# Reading a nanobody interface against RsfS, one mutant at a time

The target is RsfS from Eubacteriales, a ribosomal silencing factor. Its site comprises several strands and the helices and loops around them, and the binder is a 123-residue nanobody.

Target sequence: MTANELVKNTVKILDSKKAEELVAIRVKDLTILAEYFIIANGTSNTQVKMLADEVEYQLGEMGIKPHKVEGYQSGNWIVLDYIDVVVHIFLTETREFYSLERLWADGDVLNTETILGEN

Starting nanobody: QVQLVESGGGLAKPGGSLRLSCVATGTISDKYIMGWYRQAPGKDRELVAEISSDGSTNYADSVKGRFTISRDDAKNAVYLQMSDLKSEDTAVYYCNILNGKYSRDEFWLKDYWGQGTRVTVSS

Predicted complex (target, then binder):
Amino acid sequence: MTANELVKNTVKILDSKKAEELVAIRVKDLTILAEYFIIANGTSNTQVKMLADEVEYQLGEMGIKPHKVEGYQSGNWIVLDYIDVVVHIFLTETREFYSLERLWADGDVLNTETILGEN
Amino acid sequence: QVQLVESGGGLAKPGGSLRLSCVATGTISDKYIMGWYRQAPGKDRELVAEISSDGSTNYADSVKGRFTISRDDAKNAVYLQMSDLKSEDTAVYYCNILNGKYSRDEFWLKDYWGQGTRVTVSS
């Protein structure tokens, strides 16, 4: 599965589970850390964990496992590291505190509405 | 590599007070969130209170008005003042820090947890 295909599948999963403020950013030309970041919120620590669980479960059914998972227990900021694609799931207040998107404001933001229209 | 040491747990009567302390040692970033979680037997670990490095606080509804979180940056410590204790506050209390570094060239994130301190509230 290509990094772009992984992004599209992950965006669809997060949207289907009602993640808020869902954004995908292509950062390949800006850093060596990843090709894409996906950023989304849950409204509670429980929802943040559920969103992370669902992404991991559905991608796992497709044979894709994360290299690393961080932050799961607190549910403030969970990172699912798929190497070329890094998924950030925040509690809403924690996303505001860290302001992660400001660091990548000049990245290529993908059109999630177009992704969600595809099957 | 952060180590958290909790203290201050123990036995209290309903209506009583306890003060929990947590000291963090190691490499701590300028942006972090420290807090207290608790786990009663047979239940999931739940947030009690947290404080961000900018001073912002967040409390579980069940403890608002009774518990106060505070921090001492010089010591990298957080405190939980628990007042008007109830039997449902009985749990193991865990200190937590969400610590990390992020820039365009470096990213890491780690949750660190203490070993827990037991609080028992009974008549």

All structures and outcomes here come from computer prediction, not measurement. Numbering is sequential along each chain and follows no antibody scheme. Each mutant is made from, and compared with, the incumbent, meaning the best design so far.

## 1. N58T and D111E

The binder's Asn58 (CDR2) has no steady contact, while its Asp111 (CDR3) rests against target Gly71 and hydrogen-bonds to Ser74. Predicted binding improves, and this mutant becomes the incumbent.

Thr58 finds no steady partner either. Glu111 hydrogen-bonds to both the side chain and backbone of target Ser74. Its longer reach may help, but neither change is tested alone.

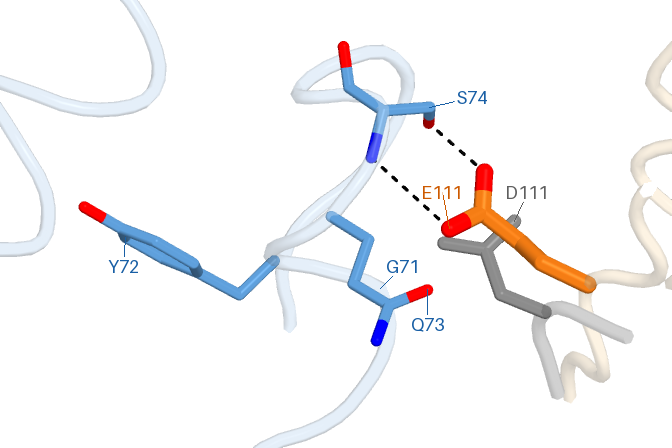
D111E beside target Gly71, Gln73 and Ser74, with the old side chain gray, the new one orange and target residues blue. Here and below, any dashes link polar atoms that lie close in one sampled model; the description keeps to bonds found in a majority of the models.

## 2. Y102Q

The binder's Tyr102 (CDR3) sits among target Trp77, His88, Phe90, Tyr98, Leu100, Leu103 and Trp104, hydrogen-bonding to the last. The mutant is predicted to bind far more loosely than the incumbent.

No reliable pose emerges. Glutamine can hydrogen-bond, but it probably cannot replace a broad ring in this largely aromatic, hydrophobic pocket.

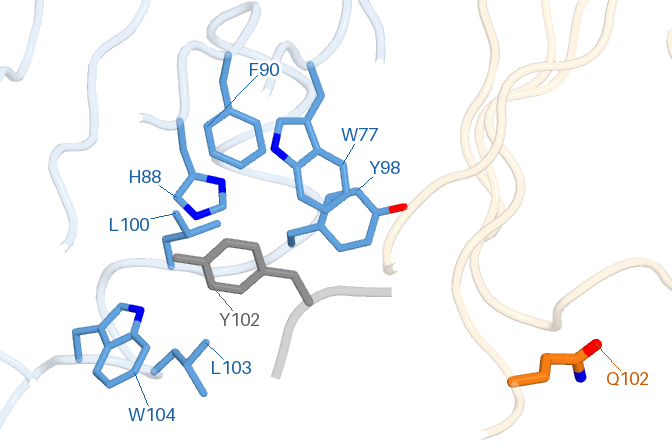
Y102Q laid onto the earlier pose, among target Trp77, His88, Phe90, Tyr98 and Trp104.

## 3. R104I and L109K

In CDR3, the binder's Arg104 forms a salt bridge with target Asp106, lies against Leu103 and Trp104, and hydrogen-bonds to the Leu103 backbone. Its own backbone bonds to target Thr31. Binder Leu109 contacts target Glu70 and Trp77. These changes should make binding much weaker.

The complex cannot be modelled with confidence. Isoleucine cannot form the salt bridge, and lysine puts a charge beside a hydrophobic ring, so either could be responsible.

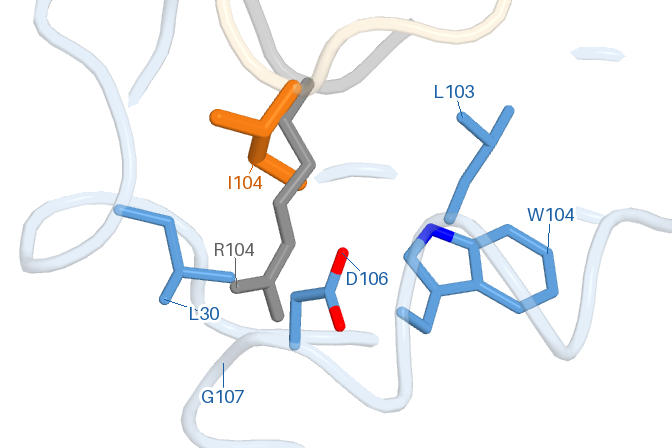
R104I near target Leu30, Leu103, Trp104 and Asp106.

## 4. T58D and L98T

The binder's Thr58 has no steady partner, and its Leu98 (CDR3) leans on target Asn76 and Trp77. This mutant is predicted to lower affinity sharply.

Its placement is uncertain. Threonine may cover the target's Trp77 less well, or the added negative charge may be unwelcome.

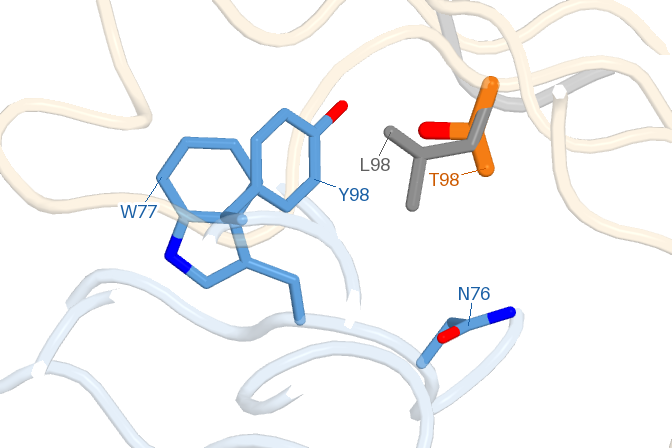
L98T superimposed on the earlier pose, with target Asn76, Trp77 and Tyr98.

## 5. D105M and E111Y

The binder's Asp105 (CDR3) only grazes target Thr31 and Leu33, while its Glu111 hydrogen-bonds to target Ser74. In predicted binding, the mutant is badly impaired.

There is no trustworthy pose to inspect. A bulky tyrosine may not fit where glutamate meets the serine, though methionine could also contribute.

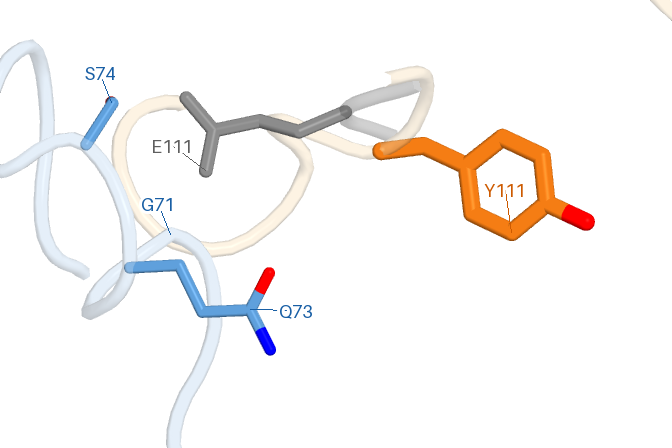
E111Y placed on the earlier pose, near target Gly71, Gln73 and Ser74.

## 6. R104S and F107L

The binder's Arg104 pairs with target Asp106 and covers Leu103 and Trp104. Its Phe107 (CDR3) nestles against target Leu33, Phe37, Val86 and His88. The predicted effect on binding is a decrease.

Ser104 keeps only the backbone bond to target Thr31, and Leu107 reaches only Phe37 and His88. Binder Tyr102 also loses target His88 and Phe90. Both smaller side chains plausibly leave gaps.

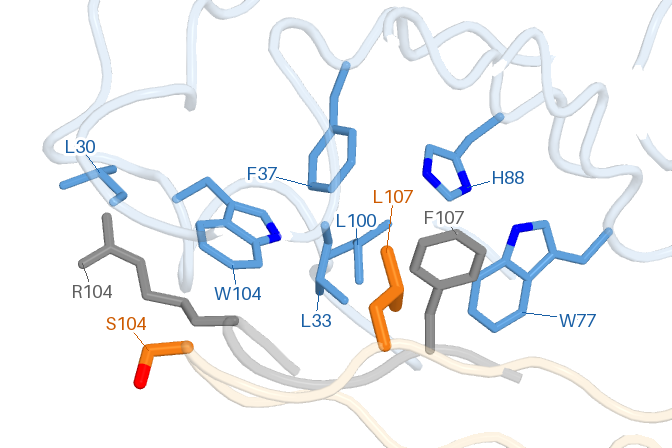
F107L and R104S with target Leu33, Phe37, Trp77, His88 and Trp104.

## 7. Y102R and R104G

These changes replace the binder's Tyr102, in the aromatic pocket, and its Arg104, the partner of target Asp106. What follows in the prediction is a severe loss of binding.

No dependable pose results. Arginine likely suits the hydrophobic pocket poorly, while glycine offers no side chain and may make the loop floppier.

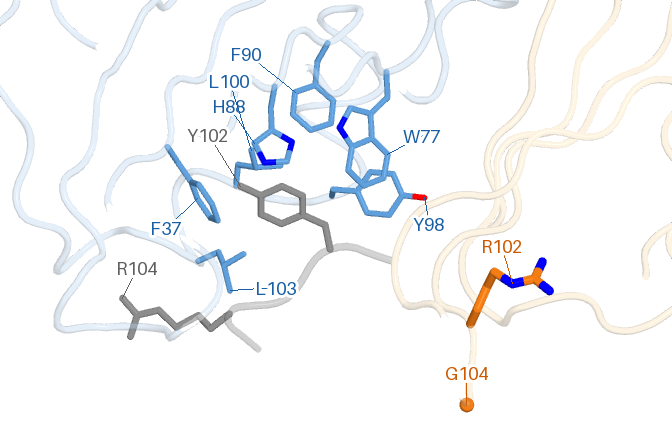
Y102R and R104G overlaid on the earlier pose, with target Phe37, Trp77, His88, Tyr98 and Leu103.

## 8. E50Q

The binder's Glu50 (CDR2) hydrogen-bonds to target Asn76. The mutant is predicted to bind far more tightly and becomes the incumbent.

Gln50 keeps that bond. Elsewhere, binder Phe107 picks up target Val79, while binder Tyr102 and Glu111 shed some contacts, so contacts alone explain little. My inference is that the amide preserves hydrogen bonding while removing a negative charge near target Glu93.

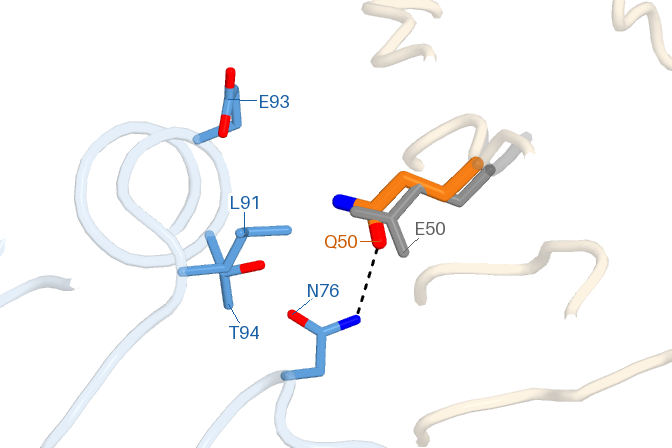
E50Q with target Asn76, Leu91, Glu93 and Thr94.

## 9. S52D and L98F

The binder's Ser52 (CDR2) touches target Phe97, and its Leu98 contacts target Asn76 and Trp77. Adding these changes is expected to weaken binding.

Both new residues keep the same partners, and binder Gly100 gains a backbone hydrogen bond to target Tyr98. The contacts leave the loss unexplained, though a charge against a phenyl ring, or crowding by the larger Phe98, could be costly.

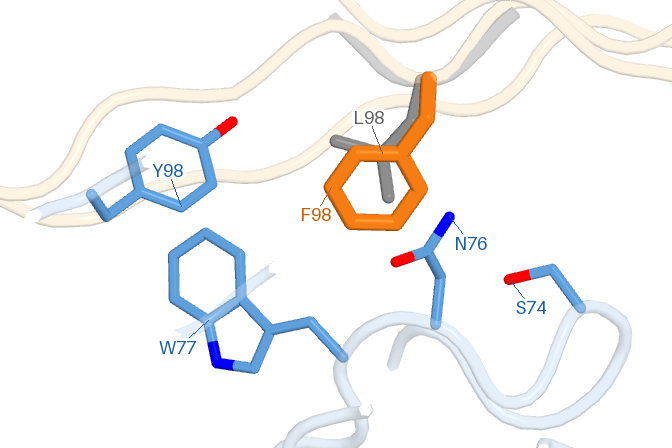
L98F with target Ser74, Asn76, Trp77 and Tyr98.

## 10. D105T

The binder's Asp105 just brushes target Leu33. This mutant roughly preserves predicted affinity, and the incumbent stays.

Thr105 makes the same glancing contact, so the acid seems to contribute little here.

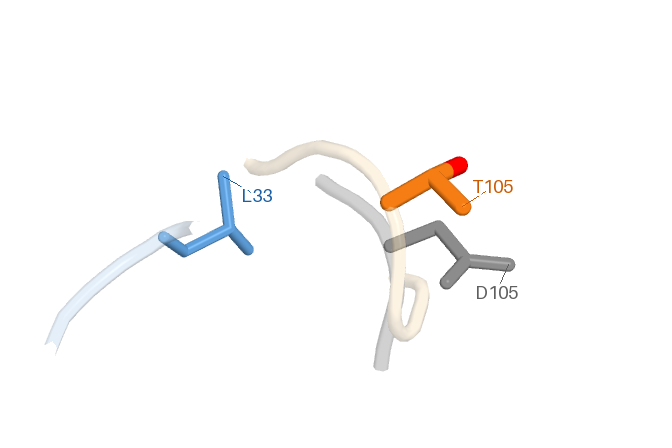
D105T beside target Leu33.

## 11. S52Y and E111D

The binder's Ser52 meets target Phe97, and its Glu111 hydrogen-bonds to target Ser74. Modelled binding is impaired.

Tyr52 spreads across target Glu93, Thr94 and Phe97 and hydrogen-bonds to Thr94. Asp111 still bonds to target Ser74, but binder Leu98 loses target Asn76. More contacts need not mean a better design: the large ring may shift the fit, or the shorter acid may be at fault.

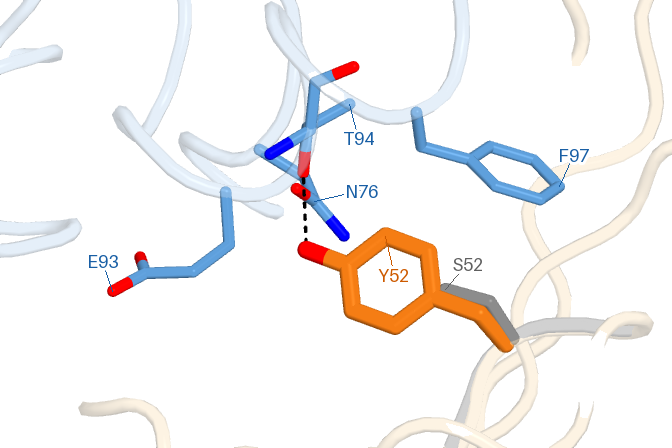
S52Y with target Asn76, Glu93, Thr94 and Phe97.

## 12. D54N

The binder's Asp54 (CDR2) lies against target Phe97. The computed effect on binding is essentially nil, so the change is not kept.

Asn54 makes the same contact. Unlike at binder position 50, trading an acid for its amide seems to gain nothing.

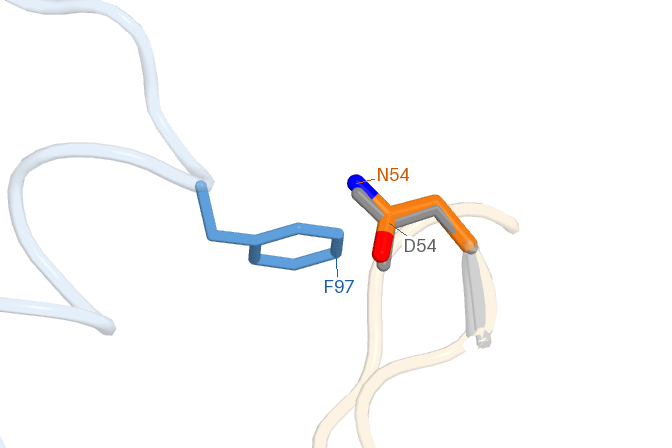
D54N beside target Phe97.

## 13. T58Y and S103T

In the incumbent, the binder's Thr58 touches target Glu93, and its Ser103 (CDR3) skims target Leu33 and Leu103. What follows is a predicted enhancement of binding, and both changes are carried forward.

Tyr58 contacts target Leu91 as well as Glu93, while Thr103 stays marginal, now also brushing target Trp104. A ring covering the leucine is an appealing explanation, but the changes are not separated.

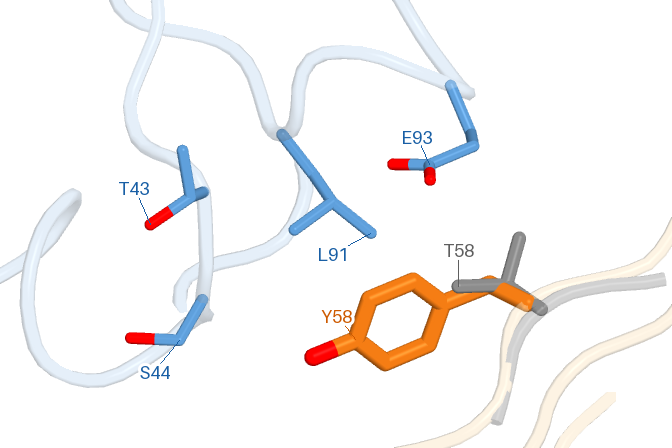
T58Y with target Thr43, Ser44, Leu91 and Glu93.

## 14. G100Q and R104H

The binder's Gly100 (CDR3) has only slight contact with target Trp77 and Tyr98, and its Arg104 bridges to target Asp106. The mutant is modelled as a far looser binder than the incumbent.

Gln100 now presses on both rings. His104 still covers target Leu103 and Trp104 and hydrogen-bonds to the Leu30 backbone, but the salt bridge is gone. The binder's framework Arg45 and Leu47 also lose backbone bonds to target Asn45. Lost charge pairing, crowding at position 100, or both may be to blame.

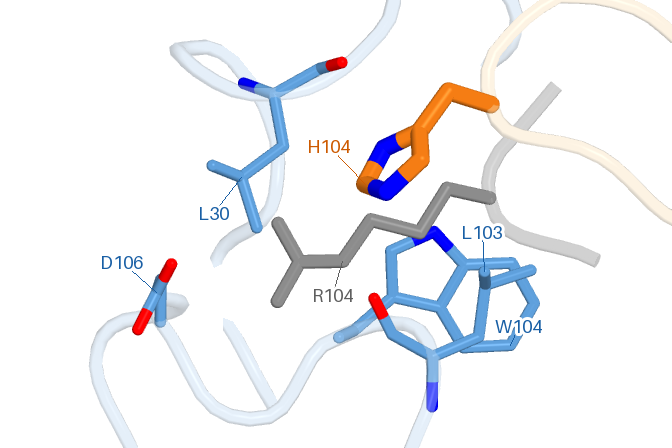
R104H with target Leu30, Leu103, Trp104 and Asp106.

## 15. K31F

The binder's Lys31 (CDR1) lies along target Phe97 and Tyr98 and hydrogen-bonds to the Phe97 backbone. This change should make binding weaker.

Phe31 retains only the packing against target Phe97. Lysine apparently suits the spot because its carbon chain can cover the rings while its tip donates a hydrogen bond, which phenylalanine cannot do.

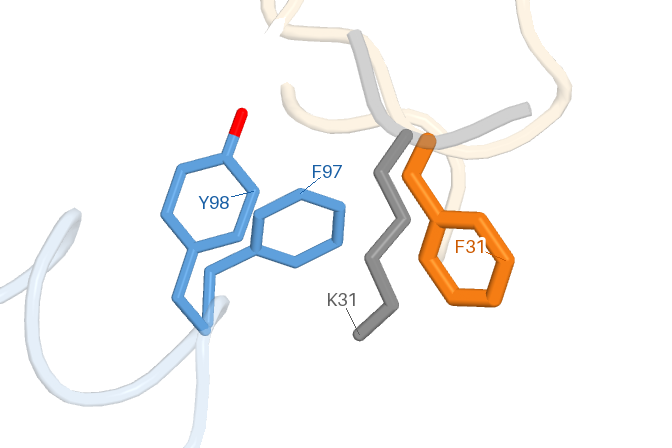
K31F with target Phe97 and Tyr98.

## 16. Q50L and E106L

The binder's Gln50 now hydrogen-bonds to target Asn76 and Thr94, while its Glu106 (CDR3) hardly reaches target Leu33. The pair is predicted to be strongly affinity-lowering.

Both leucines make only faint contact. The Gln50 bonds vanish, as do those from binder Lys31 to target Phe97 and binder Tyr102 to target His88. Position 50 probably needs polarity as well as neutrality, although E106L may share the blame.

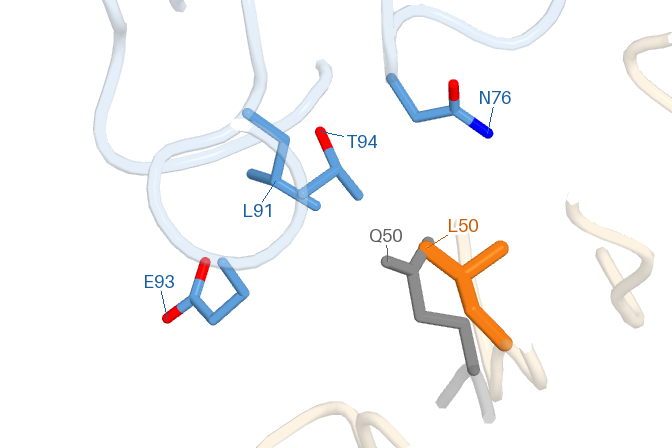
Q50L with target Asn76, Leu91, Glu93 and Thr94.

## 17. L98R and F107W

The binder's Leu98 rests on target Asn76 and Trp77, and its Phe107 fits among target Leu33, Phe37, Trp77, Val79, Val86 and His88. Predicted binding is greatly impaired.

The mutant has no convincing pose. Tryptophan may overfill the pocket, and arginine may bury a charge where leucine sat comfortably.

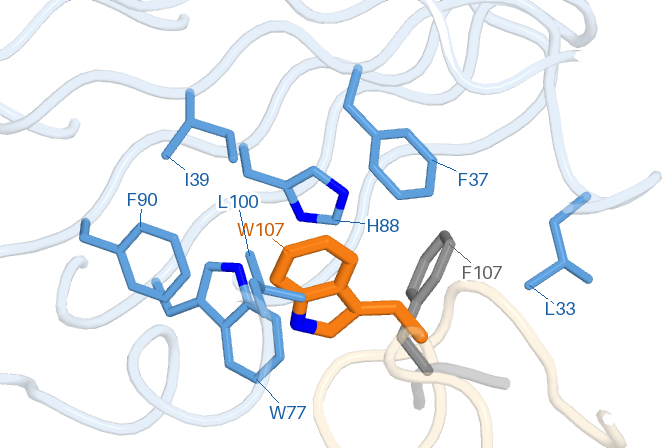
F107W with target Leu33, Phe37, Trp77, His88 and Phe90.

## What this target wants

The best design is mutant 13, which differs from the start by E50Q, N58Y, S103T and D111E. It is predicted to bind far better than the starting nanobody, with a confidently modelled interface.

Final sequence: QVQLVESGGGLAKPGGSLRLSCVATGTISDKYIMGWYRQAPGKDRELVAQISSDGSTYYADSVKGRFTISRDDAKNAVYLQMSDLKSEDTAVYYCNILNGKYTRDEFWLKEYWGQGTRVTVSS

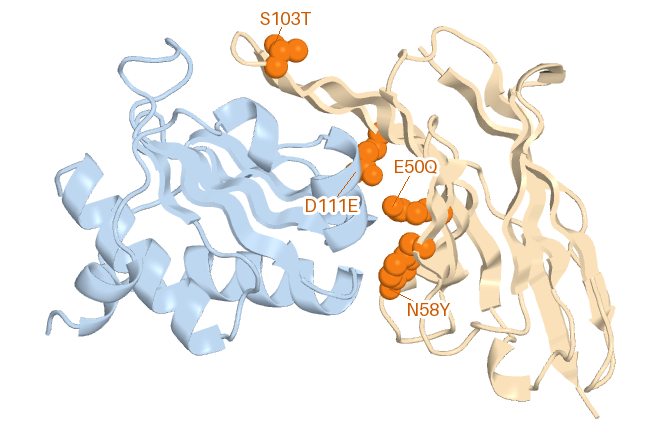
The final complex, with the target pale blue, the binder pale orange and side chains that differ from the start as orange spheres.

The predictions favor a CDR3 that fills the hydrophobic surface around the target's Trp77 and His88. Binder Tyr102 has the clearest support, since replacing it alone with glutamine is very costly. The binder's Leu98, Phe107 and Leu109 supply further packing, and its Arg104 offers a long, positive side chain to target Asp106. Every mutant altering these four fares worse, though always with a second change present.

Around that core, the predictions favor a neutral amide at binder position 50 for target Asn76 and Thr94, and lysine at 31 for target Phe97 and Tyr98. More tentatively, they favor binder Tyr58 over target Leu91, Glu111 at target Ser74, and a small, uncharged residue at binder position 52. Binder positions 54 and 105 tolerate the modest polar swaps tried.

The modelled outcomes argue against an acid at binder position 50, charged or ill-sized side chains in the hydrophobic core, and trading a hydrogen bond or salt bridge for hydrophobic bulk.